# Fitting an antibody to the ribosomal protease Prp

The surface this antibody covers on Prp, a ribosomal processing cysteine protease from Bacillota, spans a helix, neighboring strands and nearby loops. It mixes hydrophobic patches with polar and charged side chains.

Target sequence: MTKVEFFQDKKSNILGYIIDGHTGYDEYGKDIVCAAVSVLAQTGVISLQRNLKLENLTCVIKDGYIQVELPKKINDDDFKNAQIVLKTVLVGIESIMESYSGYITLKYREV

Starting antibody Fv: VH: QVQLVQSGAEVKKPGSSVKVSCKASGGFFLFAIISWVRQAPGQGLEWMGGIILVLRKPNYAQKFQGRVTITADESTSTAYMELSSLRSEDTAVYYCARQFIFPRRGSFWGQGTLVTVSS VL: DIQMTQSPSSLSASVGDRVTITCRASQSVRSSLNWYQQKPGKAPKLLIYAASKLASGVPSRFSGSGSGTDFTLTISSLQPEDFATYYCQQTYSNPDTFGQGTKVEIK

Computed backbone of the complex, before any changes:
């Protein structure tokens, strides 16, 4: 089971996410869901880093794990654009869950 | 299917540099980690470093810090490892390997590149 | 750096034998441990990932177990094609260190 966690502020803005594939037991056929989640999460990182050119992202990528967080010092325009990217990743995760809900755990954390 | 093809064998003099290429085909180059591992004659495997392609971020083993540079050209799906200030003990087969971050099932290796350092 | 120690360094066994190779990490690597097979003149081939999961196309006679610091590769019924050197590798923390290898010889 793949664990997905989004970080939010009090206004429901998204501040980052963690994807952790180390949780639970693998079952046959889960590779498609893992691949879809991985592509979404990594595309989010590419968009924040390369399209928006955010330089001070917290990014941890390793075997079975992806973490990205927006920098604390971020101007309003970059923050607004980052919300489009991060919400797009969230919509993608939710869409996968409609057909594969037993394969993904989605949680939110207020920070 | 994923294939990694490395550049050919090289003979180098001490003090020089070598740059080995690793061309990937099949799969999504950008969504992987490319690692470099060497094996001296009769010895085990030694991780030298790697590059997280999404981040364009290389990481190096402390032993090679300052002598190794790992880069990638995304337009050609090719990773490079350059080792400078070569010594005779750098004689080894140099492998590139590709890992997917998710799913974690795959690790694909190039055929290896023999680098011989002799005077 | 996390040190990986394999045991034994070599062994001899007959076709059909059960073979067990162990790997110990100097600190916890959770389940981020791979097993590779390498034959002379060839690149390593992934057998086991995430400590216990069988890689694509690998025969079911290979299995892995363990977590934390102690890991085991088992070949349930040794075949002639299993003559090779076997390596563990941790991928929990850079550098992604390998064990020193275990050479398996067929009698």

Antibody residues carry H: for the heavy chain or L: for the light chain, and target residues have no prefix. Numbering runs sequentially along each chain rather than following an antibody scheme. Each design is compared with the parent sequence, the best one so far. All structures and outcomes here are computed, coming from comparisons of predicted interfaces rather than from measurements.

## 1. H:p.Leu53Phe and H:p.Ile101Leu

In CDR-H2, the backbone of H:Leu53 hydrogen-bonds to the target's Arg50. In CDR-H3, H:Ile101 rests against Ile61 and Ile66 and pairs its backbone with that of Gly64. What do phenylalanine at H:53 and leucine at H:101 do to binding?

They weaken predicted binding sharply, and both are dropped. The antibody can no longer be placed reliably on Prp. Either a bulkier ring or altered branching could spoil the fit, but this design cannot separate the two.

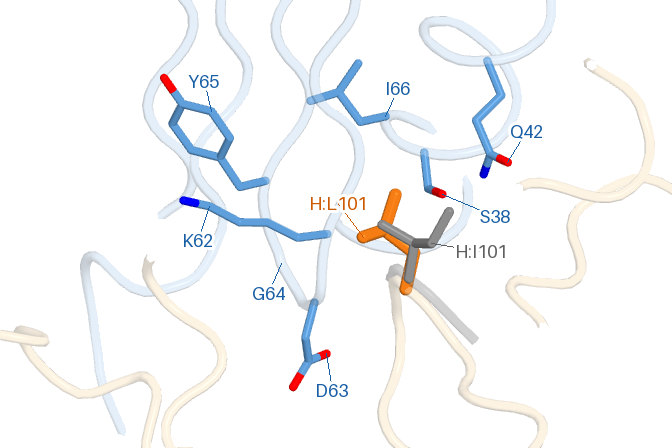
H:p.Ile101Leu near Gln42, Gly64 and Ile66, with the old side chain in gray, the new one in orange and target residues in blue. In every panel, a dashed line is a polar contact in that particular model; a bond that most other predictions lack is treated as absent in the text.

## 2. H:p.Arg56Tyr

H:Arg56, in CDR-H2, lies against Arg50, bringing like charges together. If we swap in tyrosine, does the binder hold on any differently?

Yes, it is predicted to lose some hold, so arginine stays. No dependable pose emerges to explain why. Arginines can stack despite their charges, so the apparent repulsion may conceal a useful contact.

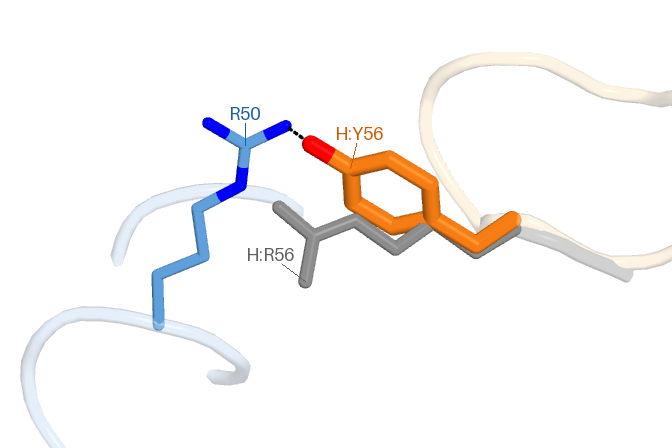
H:p.Arg56Tyr beside the target's Arg50.

## 3. H:p.Leu53Tyr

Here H:Leu53, with its backbone bond to Arg50, changes alone. Should tyrosine be considered a downgrade from the parent sequence?

Yes, a severe predicted downgrade, and leucine is kept. The binding arrangement becomes uncertain. Tyrosine has the same backbone to offer, so its ring may be disturbing the loop shape that presents that backbone.

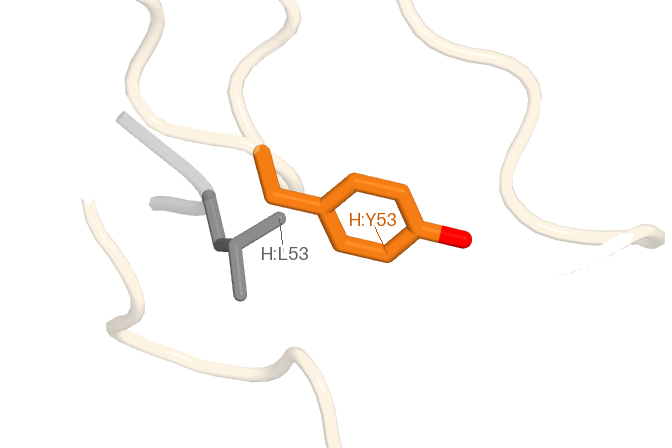
H:p.Leu53Tyr, with no target residue close enough to draw.

## 4. H:p.Pro103Leu

H:Pro103, in CDR-H3, touches Asp31 and Ala35 on the target helix. Would swapping it for leucine improve our hit?

Yes, the prediction is an improvement, and this becomes the parent sequence. Leucine keeps only the Asp31 contact, but the surrounding interface shifts. H:Phe100 now meets Ser38, and new hydrogen bonds run from the backbone of H:Ile101 to Ser38 and from that of H:Phe31 to Gln42. Meanwhile, H:Val54 leaves Ile61 and H:Ile101 loses its bond to Gly64. Removing proline's backbone constraint may let the loop settle better against the helix.

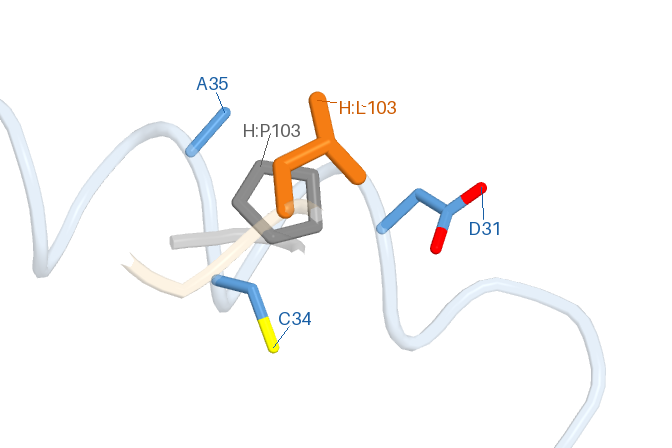
H:p.Pro103Leu next to Asp31, Cys34 and Ala35.

## 5. L:p.Tyr92Phe

L:Tyr92, in CDR-L3, only grazes Lys62. What is removing its hydroxyl, leaving phenylalanine, likely to do to binding?

Likely nothing: the computed result is about level, and tyrosine stays. The phenylalanine backbone hydrogen-bonds to Lys62, while H:Gln99 loses its bond to Asp63. These shifts may offset each other, and the hydroxyl appears dispensable.

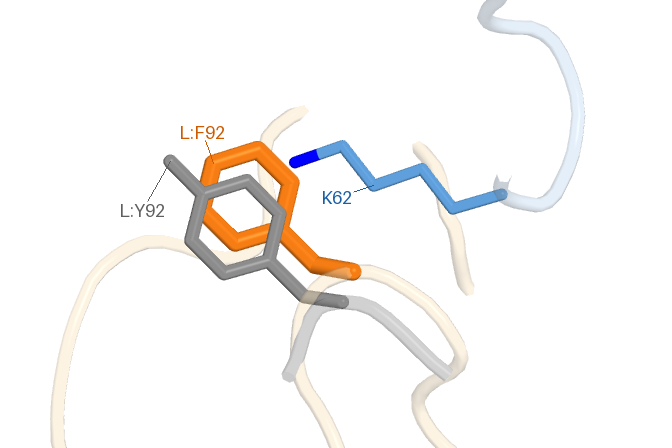
L:p.Tyr92Phe alongside Lys62.

## 6. H:p.Phe31Leu and H:p.Phe100Val

H:Phe31, in CDR-H1, covers Val39, Gln42 and Ile46 and bonds to Gln42 through its backbone. H:Phe100, in CDR-H3, leans on Ser38. What does shrinking them to leucine and valine do to binding?

It greatly weakens modelled binding, so both rings are retained. The complex has no trustworthy pose. Smaller side chains probably cover the helix less well, though the loss cannot be assigned to either substitution alone.

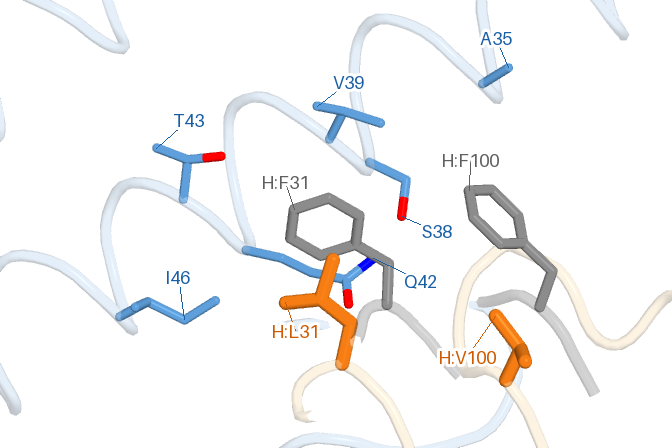
H:p.Phe31Leu and H:p.Phe100Val with Ala35, Ser38, Val39, Gln42 and Ile46.

## 7. H:p.Gln99Leu

H:Gln99, at the start of CDR-H3, hydrogen-bonds to Asp63. If we swap in nonpolar leucine, does the binder hold on any differently?

Yes, it is predicted to hold on better, and leucine joins the parent sequence. It sits against Asp63 without the hydrogen bond, and H:Ile33 gains contact with Lys62. Closer packing may be worth more here than a polar bond that has to compete with water.

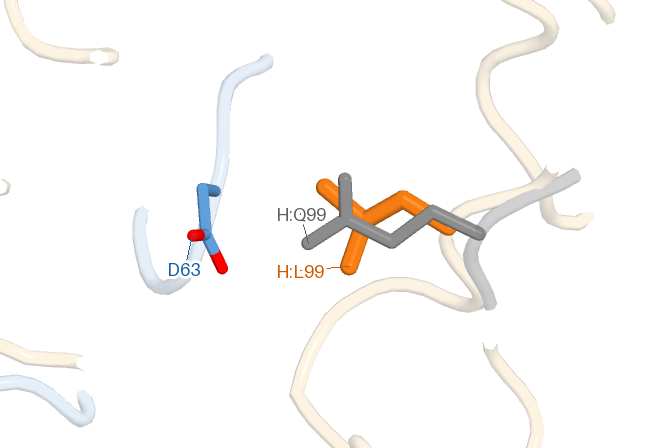
H:p.Gln99Leu beside Asp63.

## 8. H:p.Ala32Ser and H:p.Arg104His

H:Ala32, in CDR-H1, brushes Gln42, while H:Arg104, in CDR-H3, forms a salt bridge with Asp63. Is a design with serine and histidine in their places a downgrade?

No, it is a computed upgrade, and both substitutions carry forward. Serine still only skims Gln42, and histidine hydrogen-bonds to Asp63. A compact partner may suit that aspartate better than a long, flexible arginine, or serine may steady its own loop. Neither can take the credit alone.

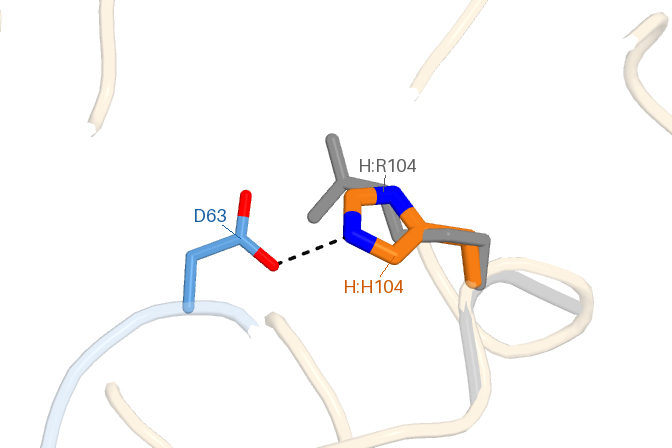
H:p.Arg104His next to Asp63.

## 9. H:p.Ser32Asn and H:p.Leu99Trp

H:Ser32 makes glancing contact with Gln42, and H:Leu99 rests on Asp63. Would enlarging them to asparagine and tryptophan improve our hit?

No, it is a predicted setback, and the parent sequence stands. Neither new residue keeps a consistent target contact. H:Phe102 picks up Cys34, but Lys62 loses both its packing with H:Ile33 and a hydrogen bond with the L:Tyr92 backbone. The added bulk may ease the antibody away from this stretch of Prp.

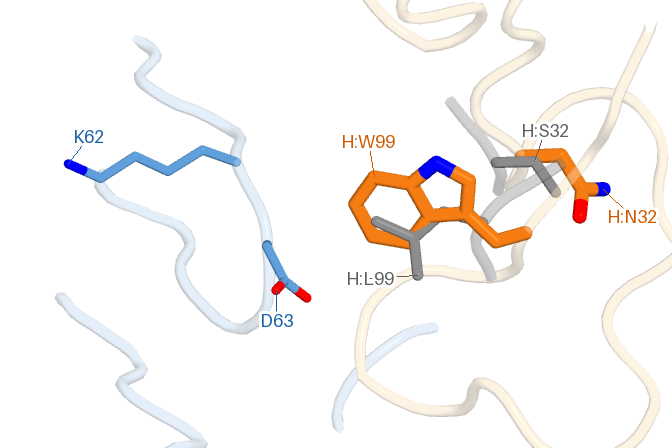
H:p.Leu99Trp and H:p.Ser32Asn with Lys62 and Asp63.

## 10. H:p.Phe102Met and H:p.Arg105Lys

In CDR-H3, H:Phe102 nestles among Ile19, Asp20, Gly21, Ser38, Gly64, Tyr65 and Ile66, while H:Arg105 lies against Asp31 in a salt bridge. What are methionine at H:102 and lysine at H:105 likely to do to binding?

Likely nothing, according to the prediction, so neither is adopted. Methionine reaches the same residues except Gly21, lysine preserves the salt bridge, and L:Tyr49 gains a hydrogen bond to Asp26. Conserving hydrophobic bulk and positive charge seems to keep the fit much as it was.

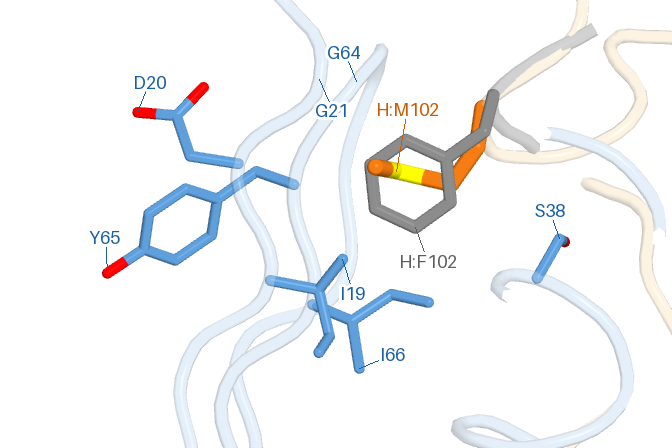
H:p.Phe102Met among Ile19, Asp20, Gly21, Ser38, Gly64, Tyr65 and Ile66.

## 11. H:p.Phe28Tyr

H:Phe28, in CDR-H1, has no lasting contact with Prp. What does adding a hydroxyl to make tyrosine do to binding?

It weakens predicted binding, and phenylalanine remains. Tyrosine does not engage the target either, yet H:Phe31 loses its backbone bond to Gln42, H:Phe100 leaves Ala35 and H:Leu103 leaves Asp31. The effect looks indirect, perhaps a change in how the loops sit along the helix.

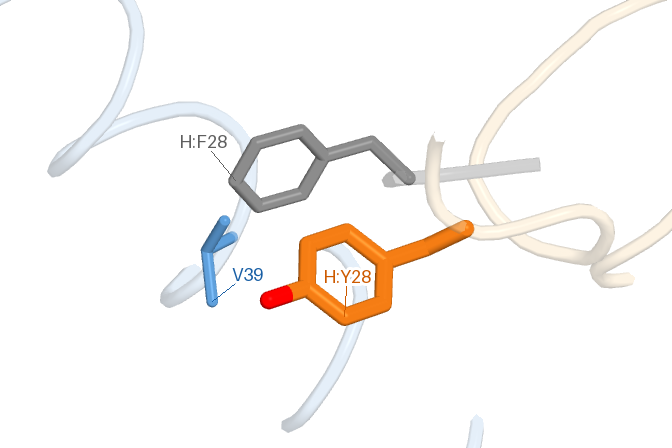
H:p.Phe28Tyr with the target's Val39.

## 12. H:p.Leu30Met and H:p.Phe31Trp

In CDR-H1, H:Leu30 touches Ile46, and H:Phe31 spans Val39, Gln42 and Ile46. If we swap in methionine and tryptophan, respectively, does the grip change?

Yes, the modelled grip loosens, and the pair is set aside. Both residues keep the same partners, including the backbone bond to Gln42, so the contacts do not explain the decline.

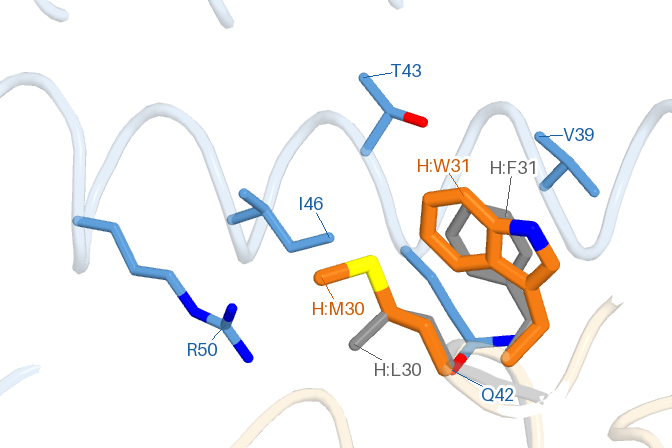
H:p.Phe31Trp and H:p.Leu30Met near Val39, Gln42, Thr43, Ile46 and Arg50.

## 13. H:p.Leu53Trp

H:Leu53 still meets Arg50 through a backbone hydrogen bond. Should tryptophan here count as a downgrade from the parent sequence?

Yes, the prediction falls steeply, and leucine stays. No convincing bound arrangement remains. Every design with an aromatic residue here fares far worse, which suggests that the antibody's own loop cannot accommodate a ring while keeping its shape.

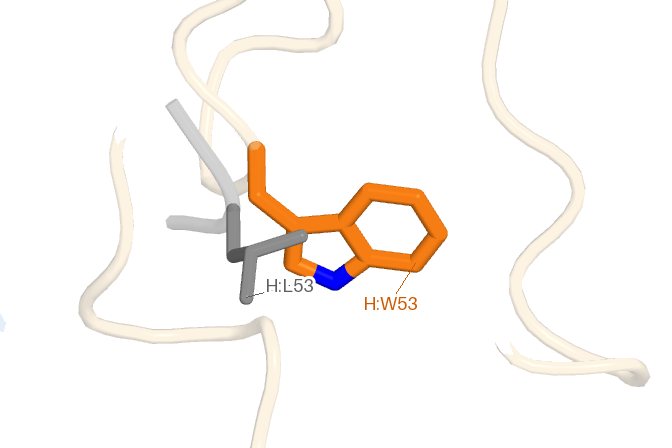
H:p.Leu53Trp, with no target residue near enough to show.

## 14. H:p.Leu103Phe and H:p.Arg105Gly

H:Leu103 and H:Arg105 both press against Asp31, and the arginine adds a salt bridge. Would phenylalanine at H:103 and glycine at H:105 improve our hit?

No, the computed change is lateral, and the parent sequence is kept. Phenylalanine maintains contact with Asp31, while glycine makes no stable contact. The salt bridge may contribute little, as is common for those exposed to water, or the larger ring may compensate for its loss.

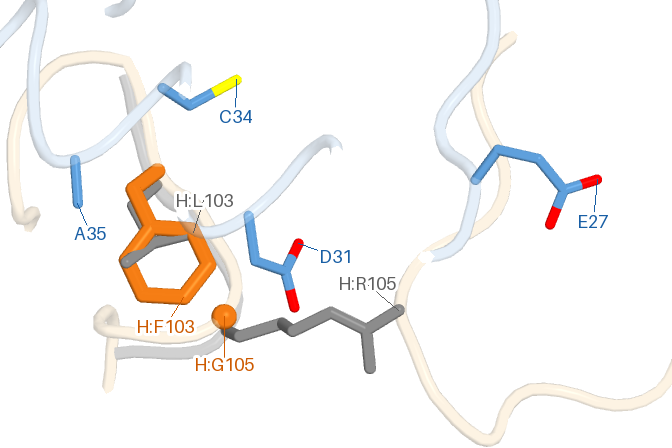
H:p.Leu103Phe and H:p.Arg105Gly with Glu27, Asp31, Cys34 and Ala35.

## 15. H:p.Leu30Ile

H:Leu30 sits against Ile46. What is its isomer, isoleucine, likely to do to binding?

Likely nothing: predicted binding holds steady, and leucine is retained. Isoleucine only lightly touches Gln42 and Ile46, which suggests that snug packing at this position is not essential.

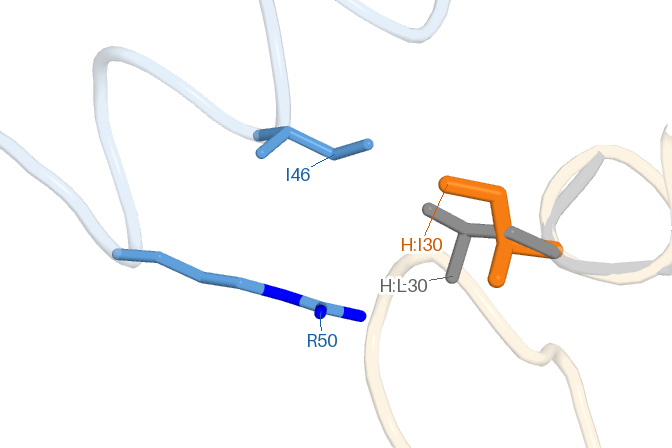
H:p.Leu30Ile near Ile46 and Arg50.

## 16. H:p.Phe31Asn

H:Phe31 lays its ring across Val39, Gln42 and Ile46, with its backbone bonded to Gln42. What does a small, polar asparagine do to binding?

It weakens predicted binding drastically and is not kept. The antibody's position on Prp becomes unresolved. Asparagine probably lacks the broad nonpolar face needed to cover this part of the helix.

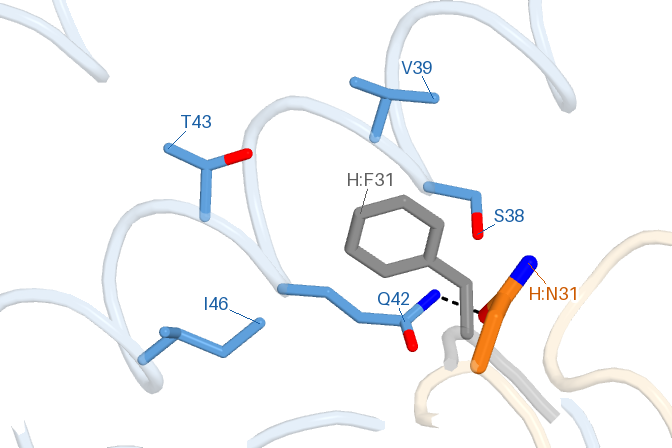
H:p.Phe31Asn beside Ser38, Val39, Gln42, Thr43 and Ile46.

## The resulting antibody

The best design overall is design 8, which is predicted to bind far better than the starting antibody. It carries H:p.Ala32Ser, H:p.Gln99Leu, H:p.Pro103Leu and H:p.Arg104His, and its interface is modelled with confidence.

Final sequence: VH: QVQLVQSGAEVKKPGSSVKVSCKASGGFFLFSIISWVRQAPGQGLEWMGGIILVLRKPNYAQKFQGRVTITADESTSTAYMELSSLRSEDTAVYYCARLFIFLHRGSFWGQGTLVTVSS VL: DIQMTQSPSSLSASVGDRVTITCRASQSVRSSLNWYQQKPGKAPKLLIYAASKLASGVPSRFSGSGSGTDFTLTISSLQPEDFATYYCQQTYSNPDTFGQGTKVEIK

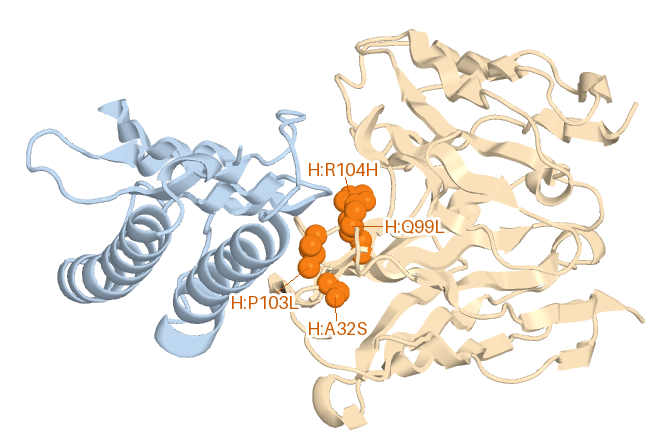
The whole final complex, with Prp in pale blue, the antibody in pale orange and side chains that differ from the start as orange spheres.

## What Prp wants from a binder

The predictions favor a largely hydrophobic CDR-H3 that bridges the target's helix and strands. H:Ile101 lies against Gln42, Ile61 and Ile66, and H:Phe102 fills the site around Ile19 and Tyr65, where methionine also appears workable. Leucine is preferred over glutamine at H:99 and over proline at H:103.

Farther along the helix, the predictions favor phenylalanine at H:31 over Val39 and Ile46, with leucine or isoleucine at H:30. CDR-H2 adds aliphatic packing through H:Ile52, H:Val54 and H:Leu55. Arg50 is met by the backbones of H:Leu53 and H:Val54, by H:Arg56 and by a salt bridge from framework residue H:Glu74.

Around Asp63, the favored design offers hydrogen bonds from H:His104 and L:Thr91, although the histidine is only ever assessed together with H:Ser32. Further light-chain hydrogen bonds reach His22, Lys62 and the backbone of Gly24 and Tyr25. The salt bridge to Asp31 looks optional, at least with phenylalanine at H:103.

The predictions argue most strongly against aromatic rings at H:53 and asparagine at H:31. They also disfavor tyrosine at H:28 or H:56 and, as pairs, smaller residues at H:31 and H:100, larger ones at H:32 and H:99, and methionine with tryptophan at H:30 and H:31. Overall, they favor well-fitted nonpolar side chains at the interface and caution with the residues that appear to shape the loops, even where those side chains do not reach Prp.